Client: How does a binder grip a surface that mixes exposed hydrophobic side chains with acidic ones? My site, mostly loops and strands, is on a rubredoxin-like domain-containing protein from Weeksellaceae.

The target sequence: MKDYICRICGFNNYPDKYWENDLPSYIICPCCGCEAGNEDYTIGSAKEHRAIWFEKKELWFNLSLKPNNWDFSEQLRNIPEKYK

My starting design, a 94-residue helical minibinder: VPKEELRDGLRASRREIYLTLKPYIETEKQKEDFLELMHSAPILMNSILKSPEENFDAEEVADLIVKKVESLKVDEYMKEVYIKVLRRHMRKLN

Here is the predicted structure of the unmutated complex.
């Protein structure tokens, strides 16, 4: 379900939705740090945030939520096609 | 207050505003007003956060945002909620 997927980095935030009924929820992606409704508001702003995120030494905004077997390339596959 | 704390406070205020207004938003007009309200402040916030300044007066930042919010021609109750929540969060930082 696309509503659970961060448009920037592909993190699946189930069961909390980033967007619901085309309204952003303003929660923060624990991986890339995107605020739903801000950095992901347009396709352009999402790509800009992703470029900044790619350059960070630590990719996780909130390390305590990083899954044990996290795979960067696998997560990127979740990014909705429109936002790639 | 340090820039990072200001950013975190602004983010927390937007989350609370959303949660407060979510049950109030029923019509497409209300949805449009909410989005206009919530999108207009980030332009000003991003400009402030991109400045070279490392420390801010959170209440002065709130004053600038409130001035922008008051100028918007959107639902007046939504503006009232926005301003009240924003000022509370900014006051806590100072």
């Amino acid at each position: 379900m696309k509503d659970y997927i961060c448009r920037i980095c592909g993190f699946n935030n189930y069961p909390d939705k980033y967007w619901e009924n085309d309204l952003p929820s303003y929660i923060i992606c624990p991986c890339c740090g995107c605020e739903a409704g801000n950095e992901d508001y347009t396709i352009g702003s999402a790509k800009e945030h992703r470029a900044i995120w790619f350059e960070k030494k630590e990719l996780w905004f909130n390390l305590s939520l990083k899954p044990n077997n996290w795979d960067f390339s696998e997560q990127l596959r979740n990014i909705p096609e429109k936002y790639k | 207050v340090p820039k990072e704390e200001l950013r975190d406070g602004l983010r927390a205020s937007r989350r609370e505003i959303y949660l407060t207004l979510k049950p109030y938003i029923e019509t497409e007009k209300q949805k449009e007003d909410f989005l206009e309200l919530m999108h207009s402040a980030p332009i000003l916030m991003n400009s402030i956060l991109k400045s070279p300044e490392e420390n801010f007066d959170a209440e002065e930042v709130a004053d600038l945002i409130v001035k922008k919010v008051e100028s918007l021609k959107v639902d007046e109750y939504m503006k009232e909620v926005y301003i009240k929540v924003l000022r509370r969060h900014m006051r806590k930082l100072n």

Consultant: In general, it has to cover the greasy groups while leaving the charged ones either water or a polar partner. Every structure and verdict here comes from computation, and none from measurement.

Client: Binder Arg15, in helix 1, hydrogen-bonds to the backbone of target Ser25 and rests on target Ile27. Tighter or looser binding after Arg15 to Met?

Consultant: Much looser, by prediction, so arginine stays. The mutant has no reliable placement on the target. Methionine cannot donate that hydrogen bond, which may be what locates the helix.

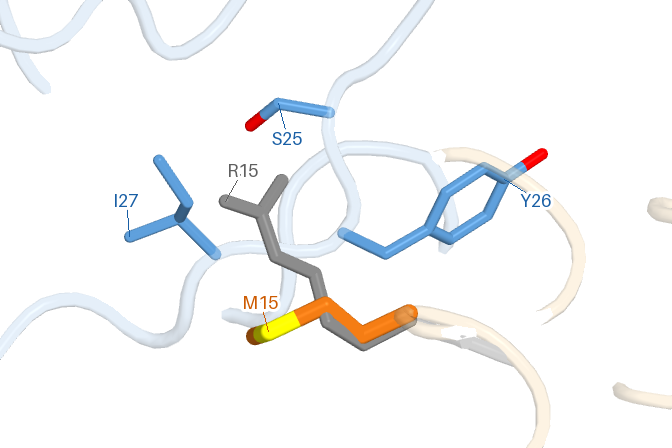
Arg15 to Met beside target Ser25, Tyr26 and Ile27, with the old side chain gray, the new one orange and target residues blue. Only one of the repeated predictions is pictured each time, with dashes for its possible hydrogen bonds; a bond that most other predictions lack is treated as absent in the text.

Client: Next door, binder Arg14 lies against target Tyr26 and forms a salt bridge with target Glu35. Predict the consequence of Arg14 to Asn for target engagement.

Consultant: Probably stronger engagement, and this becomes the working design. Asparagine keeps the ring contact and hydrogen-bonds to the same glutamate. A short amide may satisfy both partners with less flexibility to lose.

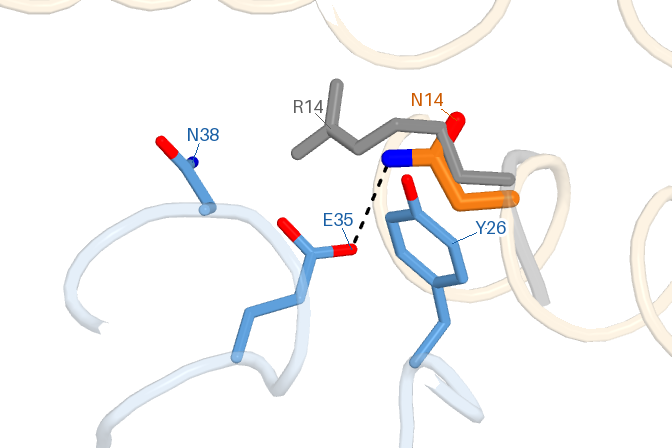
Arg14 to Asn, with target Tyr26, Glu35 and Asn38.

Client: Binder Pro42, in helix 2, only grazes target Asn38. Is Pro42 to Asn an improvement or a regression?

Consultant: A predicted improvement, and it is carried forward. The new side chain settles against target Asn38. Removing a proline may also make the helix more regular.

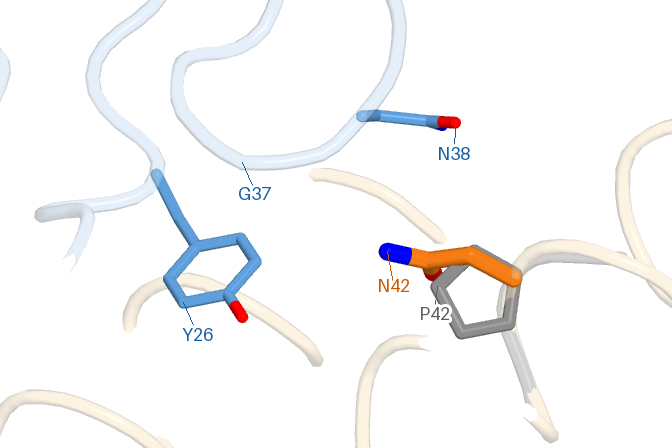
Pro42 to Asn, with target Tyr26, Gly37 and Asn38.

Client: In the same helix, binder His39 sits against target Tyr41. Does His39 to Ile do anything to binding at all?

Consultant: Yes, it greatly weakens predicted binding, so histidine stays. Isoleucine still meets the tyrosine, and binder Arg11 gains a salt bridge with target Glu35, so the contacts don't explain the loss. Perhaps a flat, polar ring fits better here.

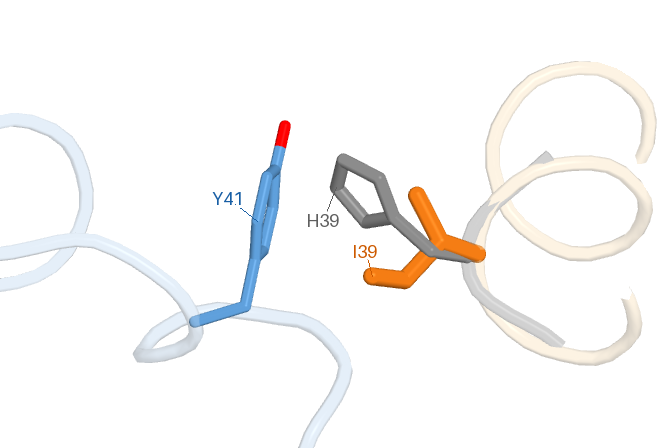
His39 to Ile, with target Tyr41.

Client: Also in helix 2, binder Phe34 covers target Leu23 and Tyr26, while binder Leu35 touches target Leu23 and Pro24. Tighter or looser after Phe34 to Asp with Leu35 to Met?

Consultant: Far looser in the model, and neither is kept. Aspartate hardly reaches target Leu23, though methionine spreads over target Trp19, Leu23, Pro24 and Tyr41. Putting a charge on a hydrophobic patch is a plausible cause, but either mutation could contribute.

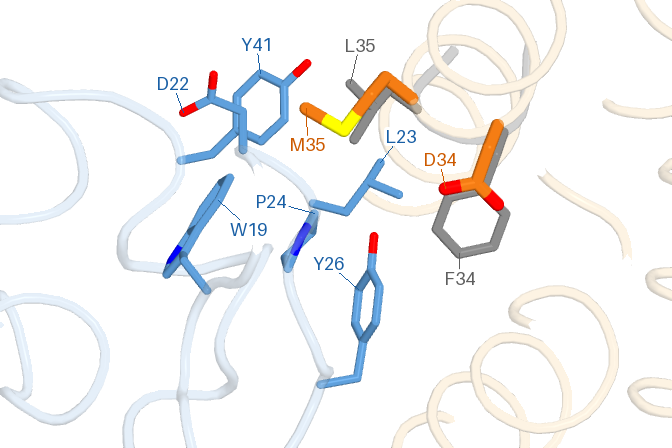
Phe34 to Asp and Leu35 to Met, with target Trp19, Leu23, Pro24, Tyr26 and Tyr41.

Client: Binder Asn14 touches target Tyr26 and hydrogen-bonds to target Glu35. What would returning Asn14 to Arg do to engagement in the working design?

Consultant: Probably weaken it, so asparagine remains. Arginine keeps the ring contact and regains its salt bridge. Binder Arg11 also pairs with target Glu35, and binder Asn42 hydrogen-bonds to target Asn38. Those gains don't account for a decline, but the preference for asparagine matches the earlier comparison.

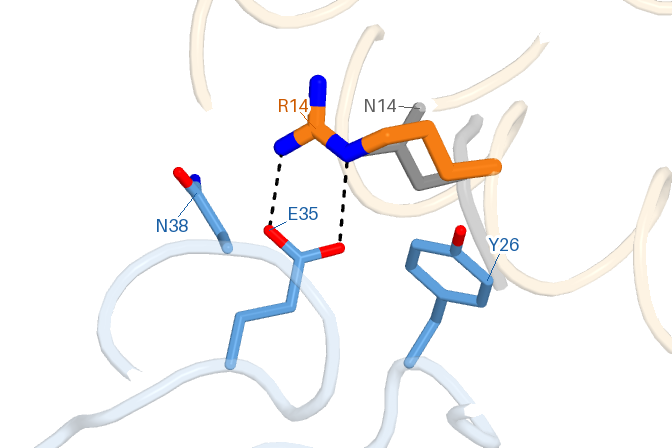
Asn14 to Arg, with target Tyr26, Glu35 and Asn38.

Client: Binder Arg11, in helix 1, lies along target Ile28 and Glu35, hydrogen-bonds to the backbone of target Gly33 and forms a salt bridge with target Glu39. Is Arg11 to Phe an improvement or a regression?

Consultant: A computed regression, and it is dropped. The ring preserves the packing, and binder Asn14 now leans on target Glu35 too. The hydrogen bond and salt bridge disappear, however, which likely explains the cost.

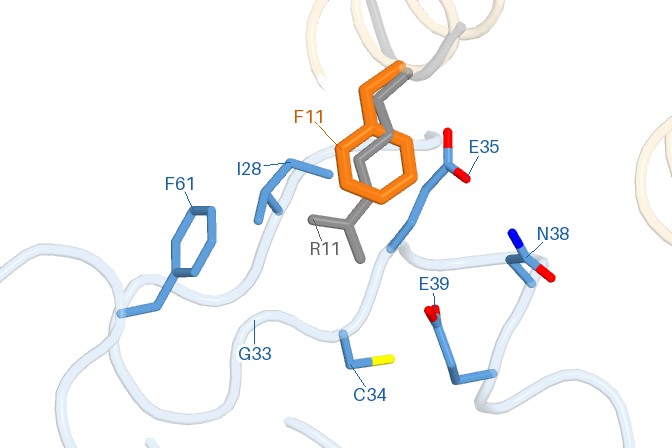
Arg11 to Phe, with target Ile28, Gly33, Glu35 and Glu39.

Client: Starting from those same arginine contacts, does Arg11 to Val do anything to binding?

Consultant: Not really, it's predicted to be about neutral, and the working design keeps arginine. Valine touches target Ile28 and Glu35, while binder Arg7 takes over the bonds to target Gly33 and Glu39. A small side chain may leave room for that rescue where phenylalanine does not.

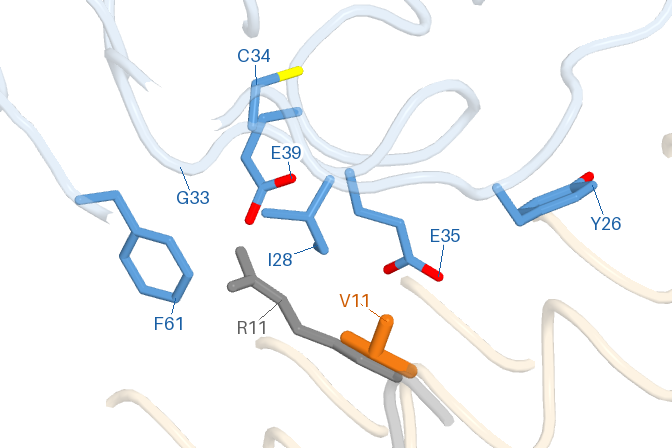
Arg11 to Val, with target Ile28, Gly33, Glu35 and Glu39.

Client: Binder Met45 in helix 2 and binder Glu59 in helix 3 make no lasting contact with the target. Tighter or looser after Met45 to Ser with Glu59 to Gln?

Consultant: Tighter, as modelled, and both join the working design. Neither new residue engages the target, and binder Leu35 loses touch with target Leu23. The contacts offer no explanation, and neither mutation can be credited alone.

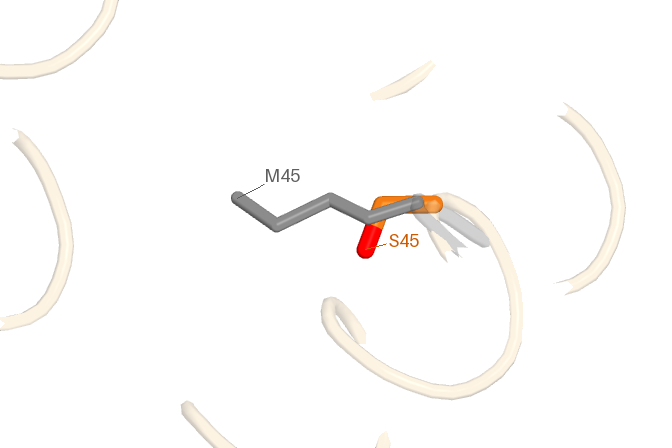
Met45 to Ser, with no target residue near enough to be drawn.

Client: That leaves binder Leu35 resting on target Pro24. Predict the consequence of Leu35 to Val.

Consultant: Probably no real change in engagement, so leucine stays. Valine touches target Tyr41 instead, apparently exchanging one modest hydrophobic contact for another.

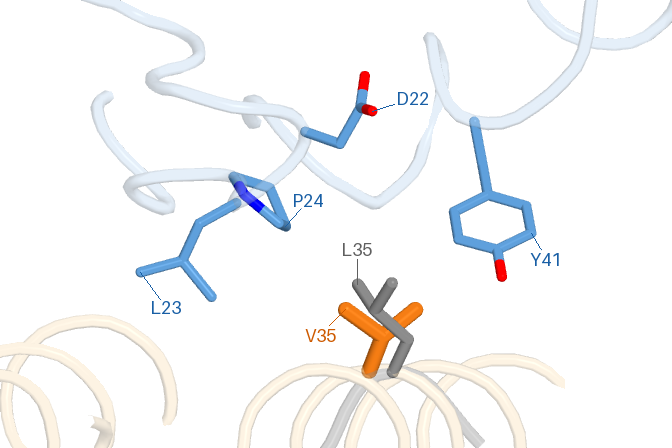
Leu35 to Val, with target Asp22, Leu23, Pro24 and Tyr41.

Client: Binder Asn42 sits against target Asn38. Is Asn42 to Tyr an improvement or a regression over the working design?

Consultant: A regression in predicted binding, and it is not kept. Tyrosine holds that contact and adds a hydrogen bond to target Glu39, but binder Asn46 loses its own to target Asn38. The larger ring may disturb the neighboring polar fit.

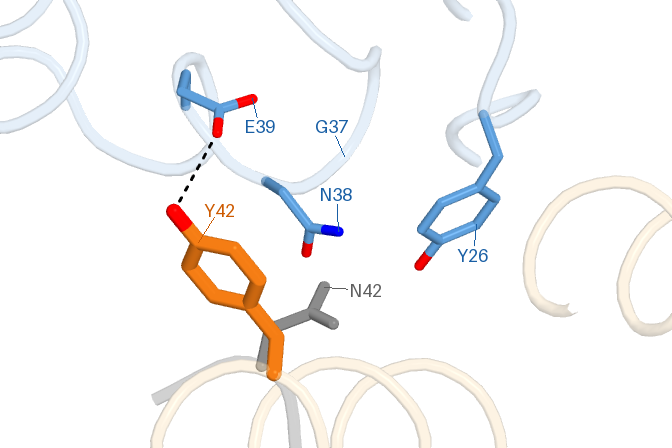
Asn42 to Tyr, with target Tyr26, Gly37, Asn38 and Glu39.

Client: Binder Tyr18, in helix 1, lies across target Leu23, Pro24, Ser25 and Tyr26. Does Tyr18 to Ile affect binding?

Consultant: Yes, it is expected to weaken it severely, so tyrosine stays. No dependable bound arrangement emerges. A compact, branched side chain probably cannot span that stretch as a broad ring does.

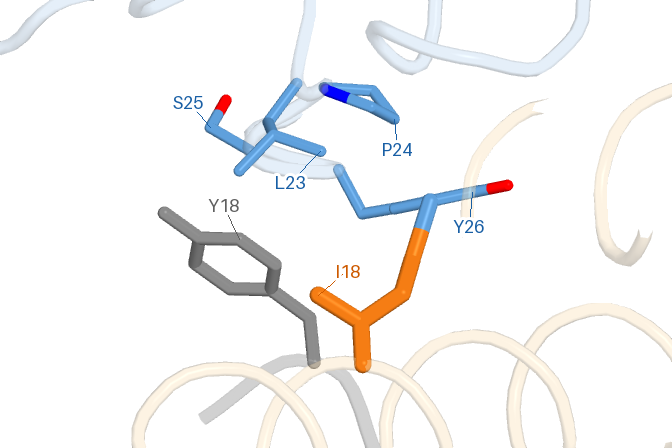
Tyr18 to Ile, with target Leu23, Pro24, Ser25 and Tyr26.

Client: Binder Asn14 meets target Tyr26 and Glu35, and binder Lys50, in helix 2, forms a salt bridge with target Glu48. Tighter or looser after Asn14 to Tyr with Lys50 to Asn?

Consultant: Much looser, by prediction, and both are set aside. The new tyrosine touches target Tyr26, but the hydrogen bond to target Glu35 and the bridge to target Glu48 are gone. Binder Tyr18 also loses target Leu23 and Tyr26. These losses seem to outweigh new contacts from binder Arg11, Ile25 and Lys31, though the blame cannot be divided between the mutations.

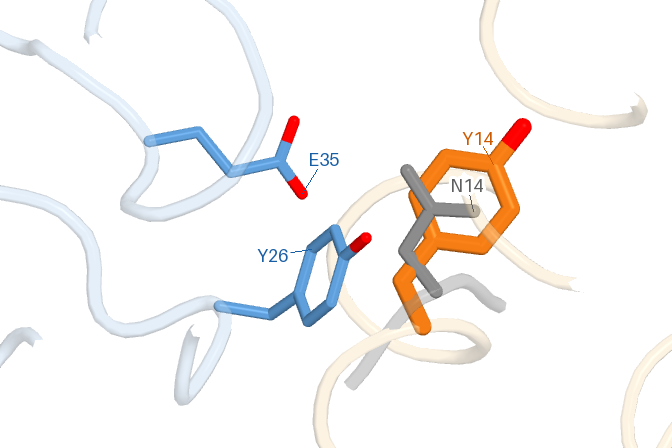
Asn14 to Tyr, with target Tyr26 and Glu35.

Client: Binder Met38, in helix 2, leans on target Tyr26. What do you predict for Met38 to Glu?

Consultant: Probably far weaker engagement, so methionine is retained. Glutamate still reaches the ring, but its carboxylate likely gives up water there with no positive partner to compensate.

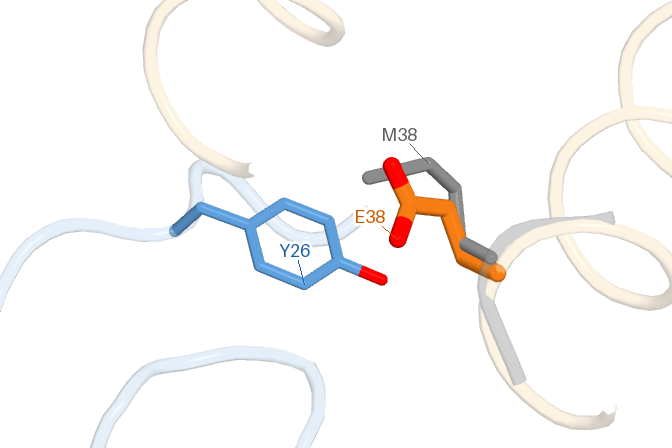
Met38 to Glu, with target Tyr26.

Client: Back to binder Leu35, on target Pro24. Is Leu35 to Phe an improvement or a regression?

Consultant: A large predicted regression, leaving leucine in place. Phenylalanine reaches target Trp19, Asp22, Leu23, Pro24 and Tyr41, so wider contact need not mean a better fit. Its bulk may crowd the loop, which would be consistent with valine being tolerated and the methionine-containing double mutant faring badly.

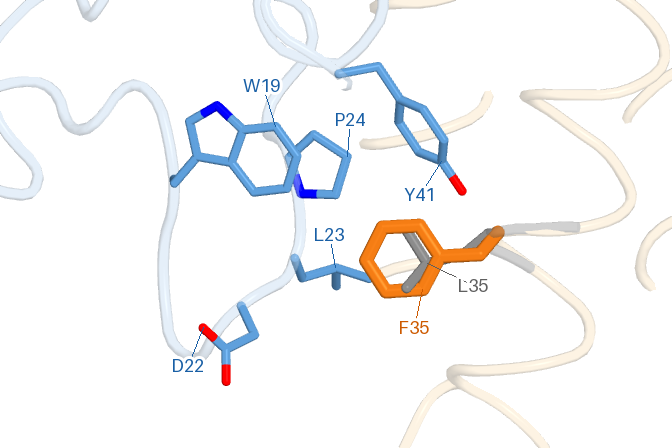
Leu35 to Phe, with target Trp19, Asp22, Leu23, Pro24 and Tyr41.

Client: Binder Arg11 still contacts target Ile28, Gly33, Glu35 and Glu39, while binder Ile25, in a loop, just brushes target Leu23. Does Arg11 to Lys with Ile25 to Lys do anything to binding?

Consultant: Yes, it sharply weakens modelled binding, and neither is adopted. Binder Lys11 holds only target Ile28, and binder Lys25 lies on target Leu23. The binder shifts, and its Tyr18 loses that leucine. Lysine may be unable to reproduce arginine's spread of polar bonds, but the new charge in the loop could matter too.

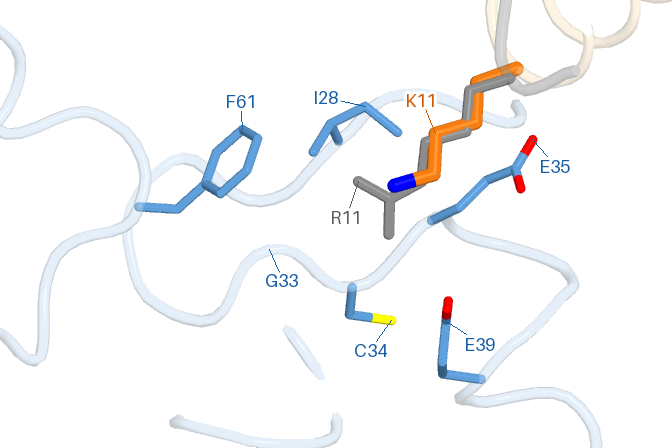
Arg11 to Lys, with target Ile28, Gly33, Glu35 and Glu39.

Client: Take that same binder Arg11, along with binder Arg15, which holds the backbone of target Ser25 and touches target Ile27. Tighter or looser after Arg11 to His with Arg15 to Tyr?

Consultant: Looser, as computed, so both arginines stay. Histidine contacts target Ile28 and Glu35, hydrogen-bonding to the latter, and tyrosine rests on target Ile27. Losing the backbone hydrogen bonds and the bridge to target Glu39 probably hurts, though each mutation's share is unknown.

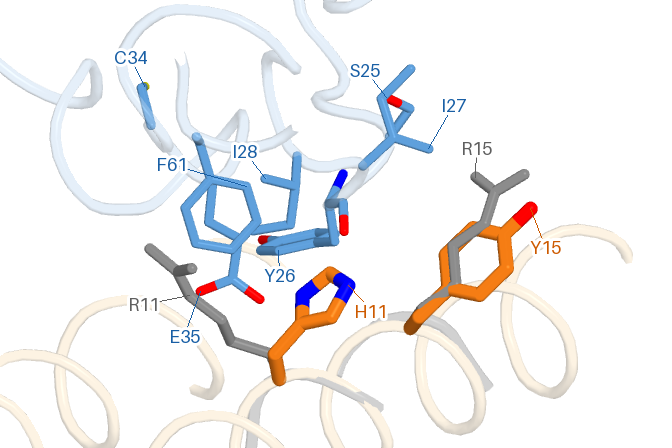
Arg11 to His and Arg15 to Tyr, with target Ser25, Ile27, Ile28 and Glu35.

Client: Which design comes out best overall?

Consultant: The one carrying Arg14 to Asn, Pro42 to Asn, Met45 to Ser and Glu59 to Gln. It is predicted to bind far better than the starting design, and its interface is modelled with confidence.

Its sequence: VPKEELRDGLRASNREIYLTLKPYIETEKQKEDFLELMHSANILSNSILKSPEENFDAQEVADLIVKKVESLKVDEYMKEVYIKVLRRHMRKLN

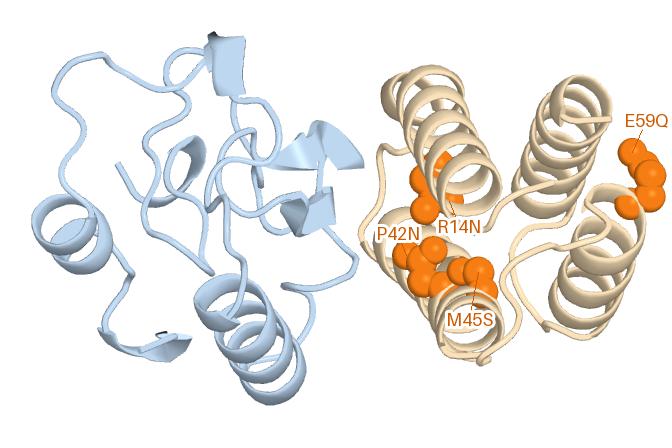
The final complex, with the target pale blue, the binder pale orange and side chains that differ from the start as orange spheres.

Client: So what does this target want from a binder?

Consultant: The predictions favor aromatic and hydrophobic cover over the target stretch from Leu23 to Tyr26, supplied by binder Tyr18, Phe34 and Met38, although the evidence for Phe34 comes from a double mutant. Binder position 35 suits a modest aliphatic side chain, leucine or valine, and position 39 strongly prefers histidine to isoleucine.

Around that center, they favor arginines that reach the target's backbone: binder Arg15 for target Ser25, and binder Arg11 for target Gly33, with a salt bridge to target Glu39. Binder Arg7 can apparently stand in when position 11 is valine. Small amides do best among the residues compared at binder positions 14 and 42. Binder Lys31, Asn46 and Lys50 add polar links to target Asn21, Asn38 and Glu48 respectively, though their individual worth is untested. Binder Ser45 and Gln59 are favored as a pair, for unclear reasons.

The predictions argue against acids facing the hydrophobic patch, bulky rings at binder positions 35 and 42, and giving up the arginines' backbone hydrogen bonds with nothing to replace them.